Student: The surface this antibody Fv covers is a patch of helices and adjoining loops on an HTH gntR-type domain-containing protein from Prauserella.

The target is: MDHDGPDFVWEQVAADLRADIESGALAPGVRLPSESALASIYGVARGTIGRALLKLKEDGLVVTRFGRGTFVART

The starting binder is: VH: EVQLVESGGGLVKPGGSLKLSCAASGFTFSTGRESWVRQTPEKRLEWVAMINLFNGNTYYPDSVKGRFTISRDNAKNTLYLQMSSLRSEDTAMYYCARLGKDLPIWYWGQGTLVTVSA VL: DIQMTQSPASQSASLGESVTITCLASQTVDDLLAWYQQKPGKSPQLLIYAIDNLADGVPSRFSGSGSGTKFSFKISSLQAEDFVSYYCQQHFRNTLTFGGGTKLEIK

Predicted complex (target, then binder):
Amino acid sequence: MDHDGPDFVWEQVAADLRADIESGALAPGVRLPSESALASIYGVARGTIGRALLKLKEDGLVVTRFGRGTFVART
Amino acid sequence: EVQLVESGGGLVKPGGSLKLSCAASGFTFSTGRESWVRQTPEKRLEWVAMINLFNGNTYYPDSVKGRFTISRDNAKNTLYLQMSSLRSEDTAMYYCARLGKDLPIWYWGQGTLVTVSA
Amino acid sequence: DIQMTQSPASQSASLGESVTITCLASQTVDDLLAWYQQKPGKSPQLLIYAIDNLADGVPSRFSGSGSGTKFSFKISSLQAEDFVSYYCQQHFRNTLTFGGGTKLEIK
């Protein structure tokens, strides 16, 4: 992560998660860690994770299921 | 195939120093967390260092803080543990471990034995 | 540091029985709790992550549950290969604390 780079931190998190989804490291249908867990893993604020996940949702890469969490979208 | 290979273990006298290496191959991910975890003769598992590759920060438990240093050479995809002021209670099998972004530990190496004895 | 208290330290059981292992955390670890199996002479292997998610290839007879500070790990219908050691582990706040382990022995 590069806090001094041209991209916002949330964009860097989104790109990193996207790479895992596209490579298959995070397989279709797999439940992602919670926002709190991802914040801990990346060492960023929870709001930063929320922004990154919103982008992934907008791009169709993840879906949110009420009361069950966020999952990698099925293709 | 993902492989983690530790090296650098051996016999060392109390107060001595030793540097462990962990060569990694087969990773397709750009970031993650990497750790050194030891297993004592009593079979307790204890982490001794972690580096968060996303932000570059390092973390240590109090038992080794100031004596152990974790570092990484990204070009060689190699993780290091510099140990100094070694004590008999540091005797253990030392594993390197790679944590995924969504999992606690995905991969463990085979371990390298460190014995601290007069 | 977050302390993980795992019990029991050892447990005897027969083939086909079920066993439950418990871990208590000294403070909340969110859902950052995992369970590992360790066979003699081998490094630990991940069984369960995020409390109740089975790692890839792990049989459904393994399960996890819990929340907050109290977590349980269950093996249903014990098989011969299950009589090995098990560890819980938390990874909250970039620390990795393990429980003391449970050795499962065949009766």

Tutor: Numbering runs sequentially along each chain. Every structure and change in binding here is predicted, not measured.

Student: Does changing heavy phenylalanine 29 to isoleucine and light aspartate 31 to tyrosine hurt binding?

Tutor: Yes, it hurts predicted binding. Neither this candidate nor the start docks convincingly, so contacts cannot say why.

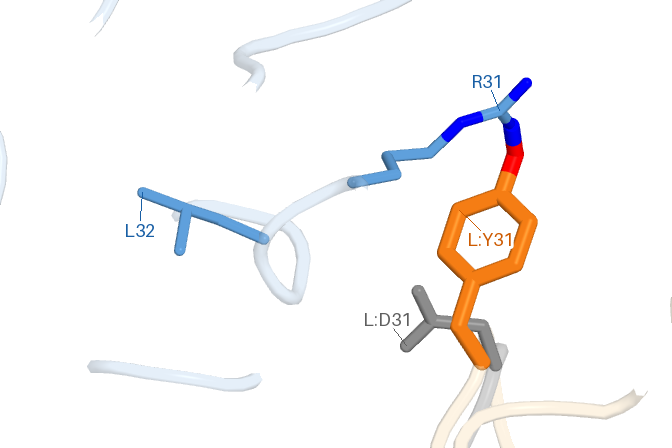
Light aspartate 31 (gray) to tyrosine (orange) near target Arg31 and Leu32 (blue), with the old binder overlaid on the new pose. Throughout, dashed lines are the polar contacts of just the one model drawn; the discussion ignores those that don't recur across predictions.

Student: What happens with heavy phenylalanine 54 to proline and light asparagine 53 to valine?

Tutor: Predicted binding deteriorates relative to the start. Proline restricts a loop's backbone, but there is no reliable placement to support that explanation.

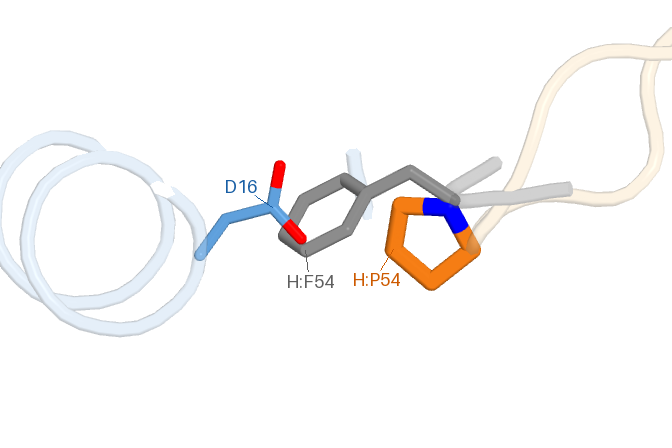
Heavy phenylalanine 54 to proline near target Asp16, with the old binder overlaid on the new pose.

Student: What is your best estimate for heavy phenylalanine 54 to isoleucine alone?

Tutor: It weakens binding, by this estimate. The pose remains uncertain, though the result suggests that not just any hydrophobic side chain can replace the ring.

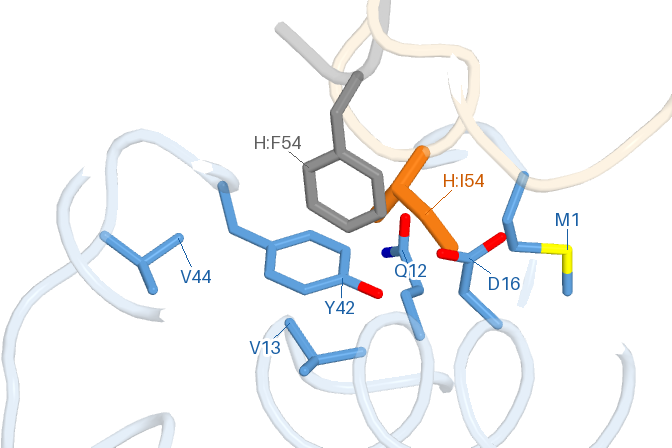
Heavy phenylalanine 54 to isoleucine near target Gln12, Val13 and Tyr42.

Student: Are heavy serine 30 to asparagine and threonine 31 to histidine likely to be harmful?

Tutor: Yes, they are predicted to be harmful, again without trustworthy contacts to interpret. The start remains the running best.

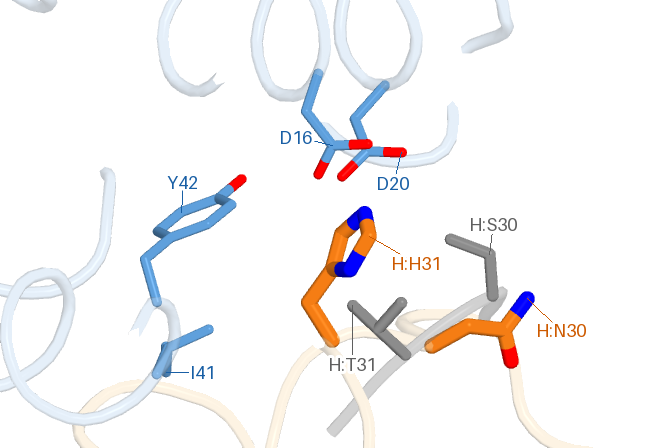
Heavy serine 30 to asparagine and threonine 31 to histidine, overlaid near target Asp16 and Asp20.

Student: Does heavy leucine 53 to isoleucine hurt?

Tutor: No, it greatly helps predicted binding, and this candidate becomes the running best. The binder now has a credible pose, yet heavy Ile53, in CDR-H2, makes no lasting target contact. Moving the side chain's branch point may influence loop shape, but the contacts don't explain the gain.

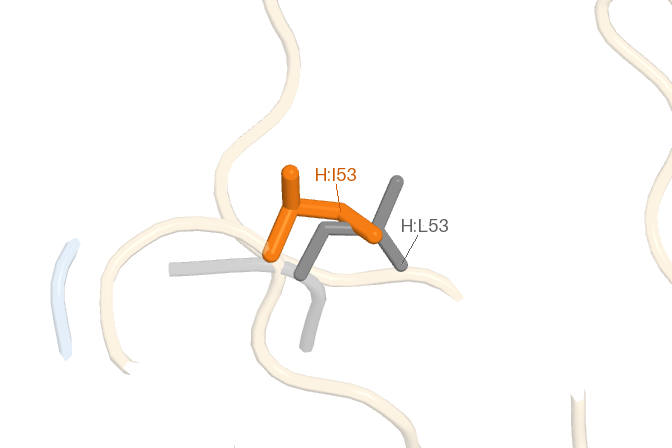
Heavy leucine 53 to isoleucine, with no target residue near enough to draw.

Student: What happens when it also carries heavy glycine 100 to aspartate and light arginine 93 to lysine?

Tutor: Modelled binding deteriorates. Heavy position 100 still grazes target Ile41, while light position 93 loses its faint contacts. Hydrogen bonds to target Ser40 and Gly43 disappear, and heavy Asp102 now lies near target Asp20, where like charges may repel.

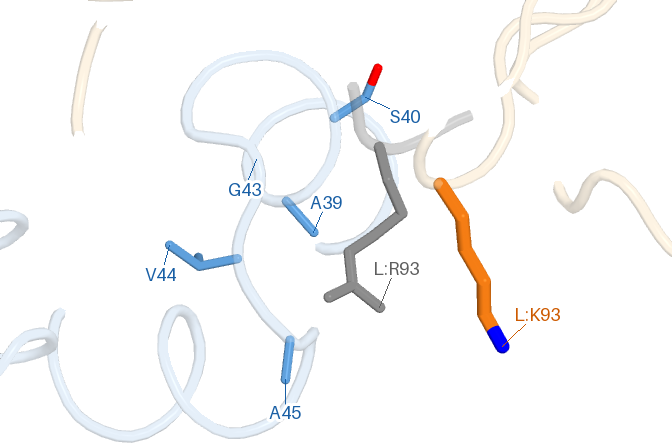
Light arginine 93 to lysine near target Ser40, Gly43 and Val44.

Student: Would heavy aspartate 102 to glutamate strengthen, weaken or preserve binding?

Tutor: Weaken it greatly, by this estimate. Heavy Asp102 has no stable target contact, yet adding one methylene at the same charge leaves the docking uncertain. Length may matter here, though no lost bond of its own explains it.

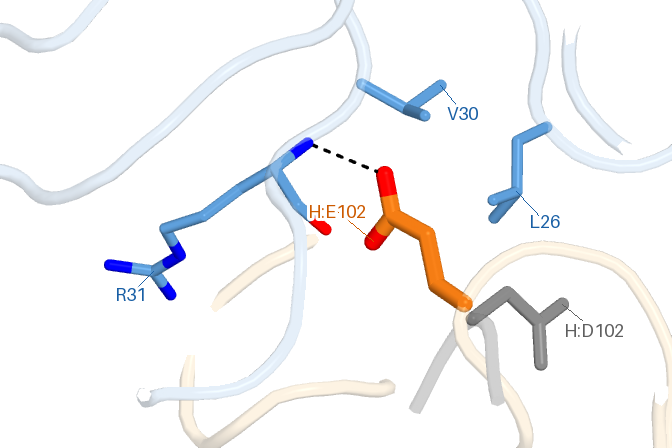
Heavy aspartate 102 to glutamate near target Leu26, Val30 and Arg31.

Student: Are heavy phenylalanine 54 to methionine and lysine 101 to histidine likely to do harm?

Tutor: Yes, severe harm is predicted, and no dependable pose remains. In the running best, heavy Phe54 rests against target Gln12, Val13 and Tyr42. Heavy Lys101 forms salt bridges with target Asp16 and Asp20 and hydrogen-bonds to Tyr42. Histidine, shorter and mostly neutral, probably cannot do that job, although either edit could be responsible.

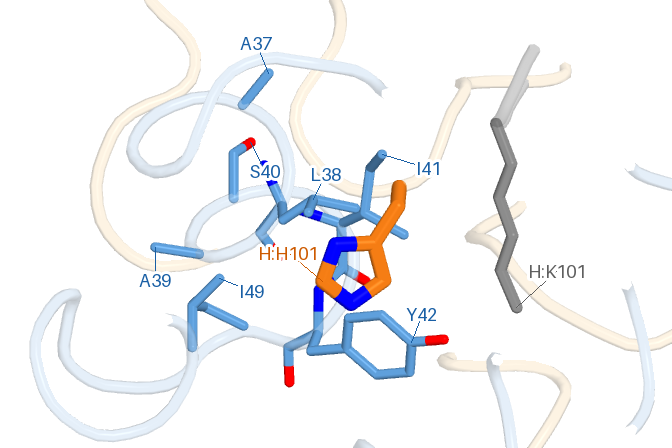
Heavy lysine 101 to histidine, overlaid on the earlier pose near target Ile41 and Tyr42.

Student: Does it hurt to combine heavy threonine 28 to methionine, phenylalanine 29 to serine, arginine 33 to leucine and leucine 103 to lysine?

Tutor: No, predicted binding improves greatly, and all four enter the running best. Heavy Met28 lies against target Ala25, which threonine only brushed. Heavy Ser29 trades the ring's packing on that alanine for a hydrogen bond to target Asp20, and heavy Thr31 gains one to target Asp16. Heavy Leu33 gives up arginine's bonds to target Ser40, while heavy position 103 stays out of steady contact. Small hydroxyl donors plausibly suit the acidic pair, but no edit can take sole credit.

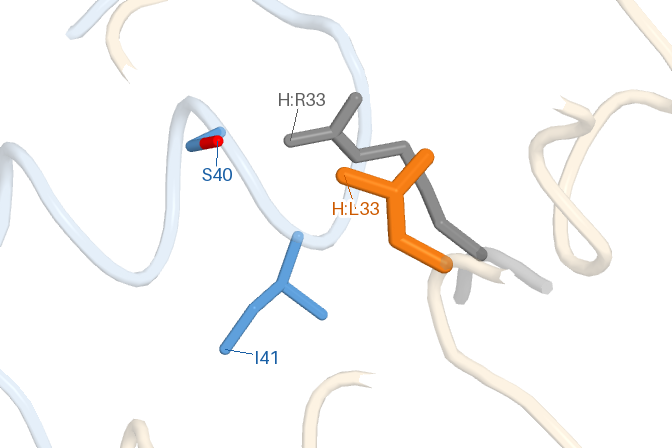
Heavy arginine 33 to leucine near target Ser40 and Ile41.

Student: What happens with heavy glycine 32 to serine, phenylalanine 54 to glycine, lysine 101 to arginine and aspartate 102 to glycine?

Tutor: Computed binding deteriorates sharply, and the placement becomes unreliable. Glycine removes the packing ring at heavy position 54. Arginine keeps the positive charge, but its broader tip may fit poorly where lysine meets target Asp16, Asp20 and Tyr42. The four effects cannot be separated.

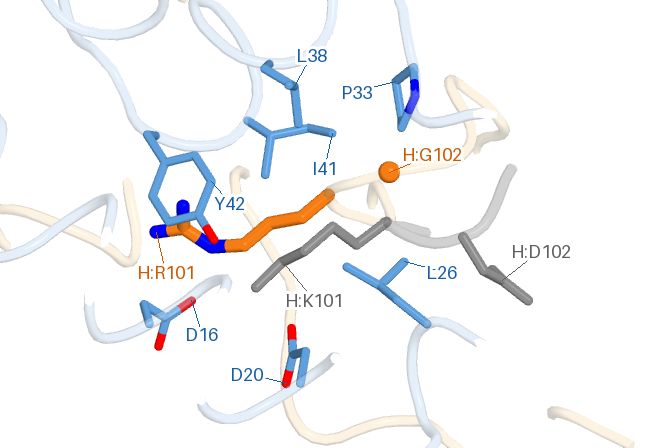
Heavy lysine 101 to arginine and aspartate 102 to glycine, overlaid on the earlier pose near target Asp16, Asp20 and Tyr42.

Student: What is your estimate for heavy aspartate 102 to asparagine with proline 104 to tyrosine?

Tutor: Binding is roughly preserved, by this estimate, so the running best stands. Heavy Asn102 touches the target lightly, as aspartate does. Heavy Tyr104 keeps proline's contact with target Pro33 and exchanges Ala37 for Leu32. The pose shifts, and new contacts from heavy Phe54 to target Met1 may offset losses such as the salt bridge to target Asp16.

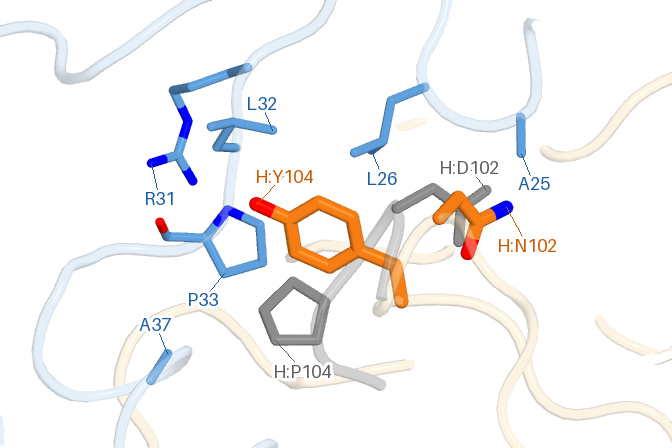
Heavy aspartate 102 to asparagine and proline 104 to tyrosine near target Leu26, Leu32 and Pro33.

Student: Are heavy asparagine 52 to tyrosine and isoleucine 53 to leucine likely to be harmful?

Tutor: No, they are predicted to be beneficial, and both carry forward. Heavy Asn52 hydrogen-bonds to the backbone of target Ile41, whereas tyrosine spreads across target Ile41, Tyr42 and Gly43. Heavy Phe54 exchanges target Asp16 for Val44, and light His91 regains a bond to target Ser40. Broader packing is a plausible cause, though not isolated. The restored heavy Leu53 has no steady contact, and the pose evidently holds without isoleucine.

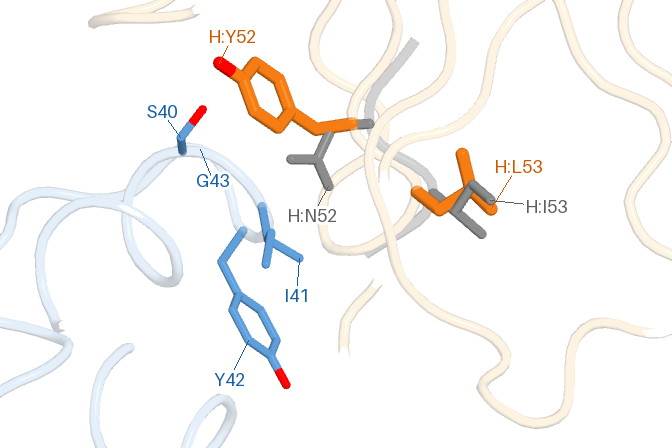
Heavy asparagine 52 to tyrosine and isoleucine 53 to leucine near target Ile41, Tyr42 and Gly43.

Student: Do heavy methionine 28 to threonine, serine 29 to phenylalanine and tyrosine 52 to asparagine, plus light asparagine 94 to glycine, hurt?

Tutor: Yes, they hurt modelled binding. Heavy Phe29 gains packing but cannot keep serine's hydrogen bond to target Asp20. Heavy positions 28 and 52 retreat to glancing contacts, and light Gly94 merely skims target Ser40. The added ring apparently fails to repay those losses.

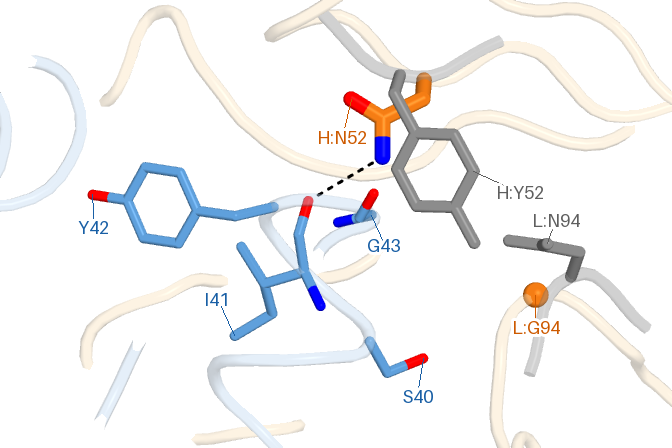
Heavy tyrosine 52 to asparagine and light asparagine 94 to glycine near target Ser40 through Gly43.

Student: What happens with heavy leucine 33 to phenylalanine, phenylalanine 54 to tryptophan and asparagine 55 to methionine, plus light phenylalanine 92 to serine?

Tutor: Predicted binding falls steeply. Heavy Trp54 keeps phenylalanine's partners and adds a hydrogen bond to the backbone of target Tyr42, while the other edited positions remain peripheral. However, heavy Pro104 loses its packing against target Pro33 and Ala37, and light Asp30 bonds to target Ser40 instead of Ser36. Extra bulk on one side may unsettle the other.

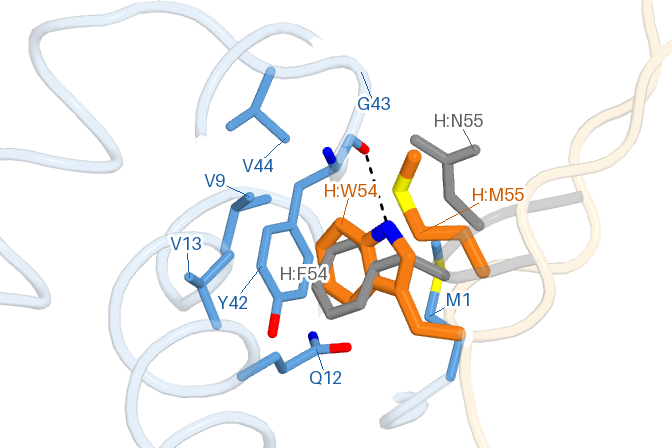
Heavy phenylalanine 54 to tryptophan and asparagine 55 to methionine near target Val13, Tyr42 and Gly43.

Student: Could you estimate the effect of heavy aspartate 102 to phenylalanine?

Tutor: It weakens binding greatly, by this estimate. Where aspartate only brushes the surface, the ring presses against target Asp20, Ala25 and Leu26. Heavy Met28 and Ser29 lose their hold on that same patch, and light His91 loses a bond to target Ser40. The ring seems to displace more useful contacts.

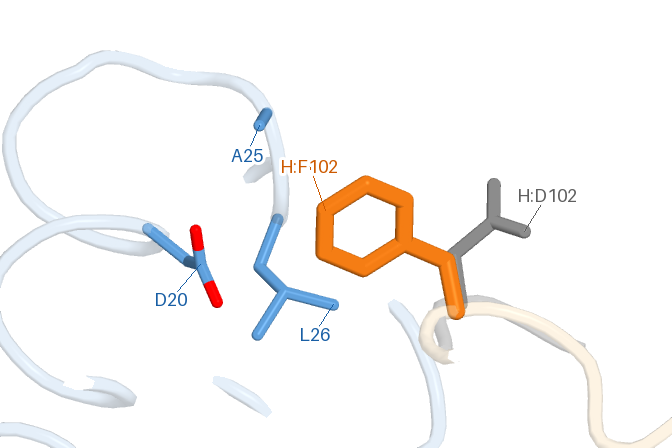
Heavy aspartate 102 to phenylalanine near target Asp20, Ala25 and Leu26.

Student: Are heavy glycine 32 to leucine and light phenylalanine 92 to leucine likely to be harmful?

Tutor: Yes, harm is expected. Heavy Gly32 grazes target Ile41, while leucine there leans on target Tyr42; light position 92 stays marginal. The binder shifts and forms new hydrogen bonds, but heavy Ser29 and Thr31 lose theirs to the target's aspartates. Glycine's small size may let CDR-H1 sit close.

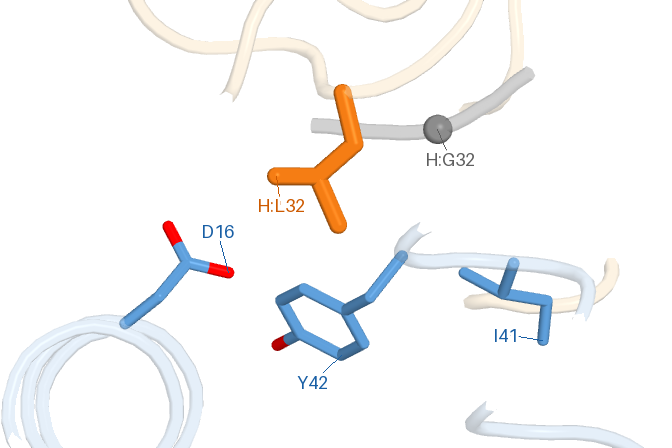
Heavy glycine 32 to leucine near target Asp16, Ile41 and Tyr42.

Student: Do heavy serine 29 to lysine and glycine 100 to leucine hurt?

Tutor: Yes, they hurt predicted binding. Despite its complementary charge, heavy Lys29 forms nothing lasting to replace serine's bond to target Asp20. Heavy Leu100 still only skims target Ile41, and heavy Thr31 loses target Asp16. Fit may matter more than charge here.

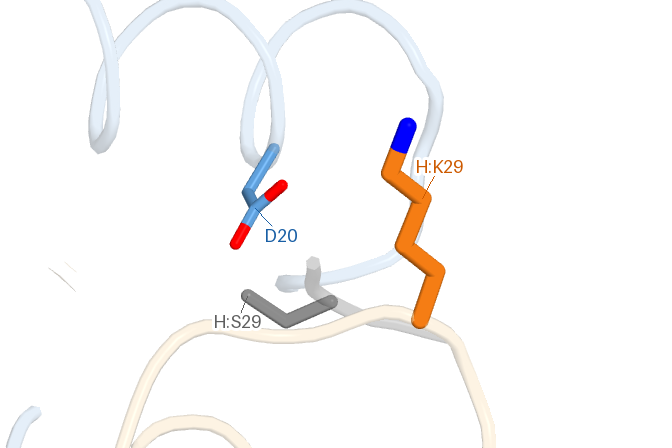
Heavy serine 29 to lysine near target Asp20.

Student: What happens with heavy lysine 101 to tryptophan and light aspartate 31 to leucine?

Tutor: Computed binding deteriorates greatly. Tryptophan reaches hydrophobic target residues, including Leu17, Leu26 and Leu38, but sacrifices both salt bridges and the bond to target Tyr42. Light Leu31 loses aspartate's bond to target Ser34. Nonpolar packing appears a poor exchange for these polar contacts.

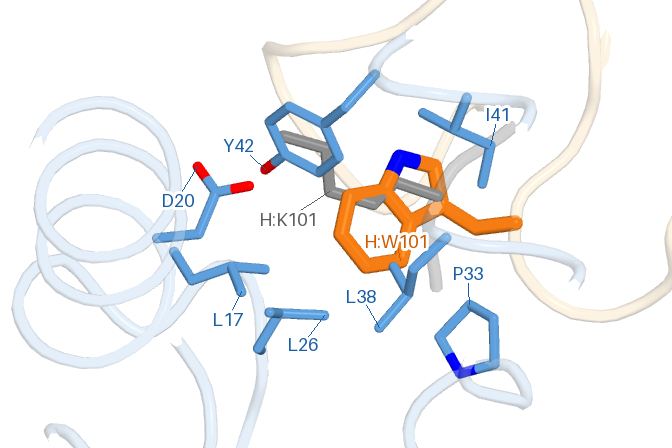
Heavy lysine 101 to tryptophan near target Leu17, Asp20, Leu26 and Leu38.

Student: Which design is best overall?

Tutor: The candidate carrying heavy Met28, Ser29, Leu33, Tyr52 and Lys103, with the light chain unchanged. It has a confidently modelled interface and is predicted to bind far better than the start.

Its sequence is: VH: EVQLVESGGGLVKPGGSLKLSCAASGFMSSTGLESWVRQTPEKRLEWVAMIYLFNGNTYYPDSVKGRFTISRDNAKNTLYLQMSSLRSEDTAMYYCARLGKDKPIWYWGQGTLVTVSA VL: DIQMTQSPASQSASLGESVTITCLASQTVDDLLAWYQQKPGKSPQLLIYAIDNLADGVPSRFSGSGSGTKFSFKISSLQAEDFVSYYCQQHFRNTLTFGGGTKLEIK

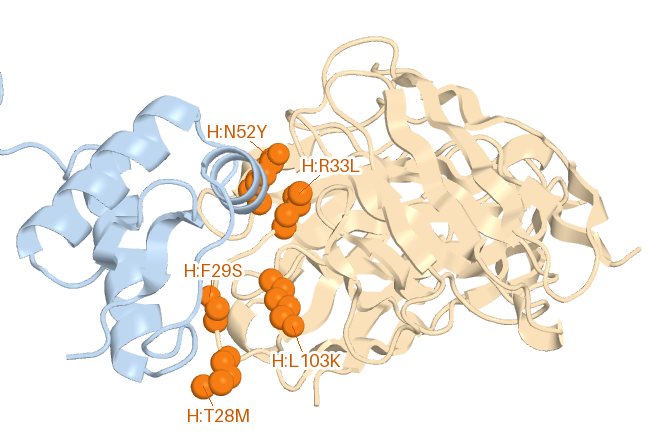
The final complex, with the target pale blue, the binder pale orange and side chains that differ from the start as orange spheres.

Student: So what does this target want from a binder?

Tutor: The predictions favor meeting target Asp16 and Asp20 with heavy Lys101 and the small hydroxyl donors heavy Ser29 and Thr31. They favor aromatic rings, heavy Tyr52 and Phe54, around target Tyr42, and nonpolar packing from heavy Met28, Leu99 and Pro104 against target Ala25, Ile41 and Pro33 respectively. Light Asp30, Asp31 and His91 supply polar partners for the target's serines, with light Asp30 also pairing with target Arg46.

Much of this rests on combined edits, but the predictions argue against replacing heavy Lys101 or Phe54, or enlarging heavy Gly32 or Gly100. Single edits warn more directly against glutamate or phenylalanine at heavy position 102. Above all, they disfavor added bulk that costs the existing bonds to the target's acidic pair.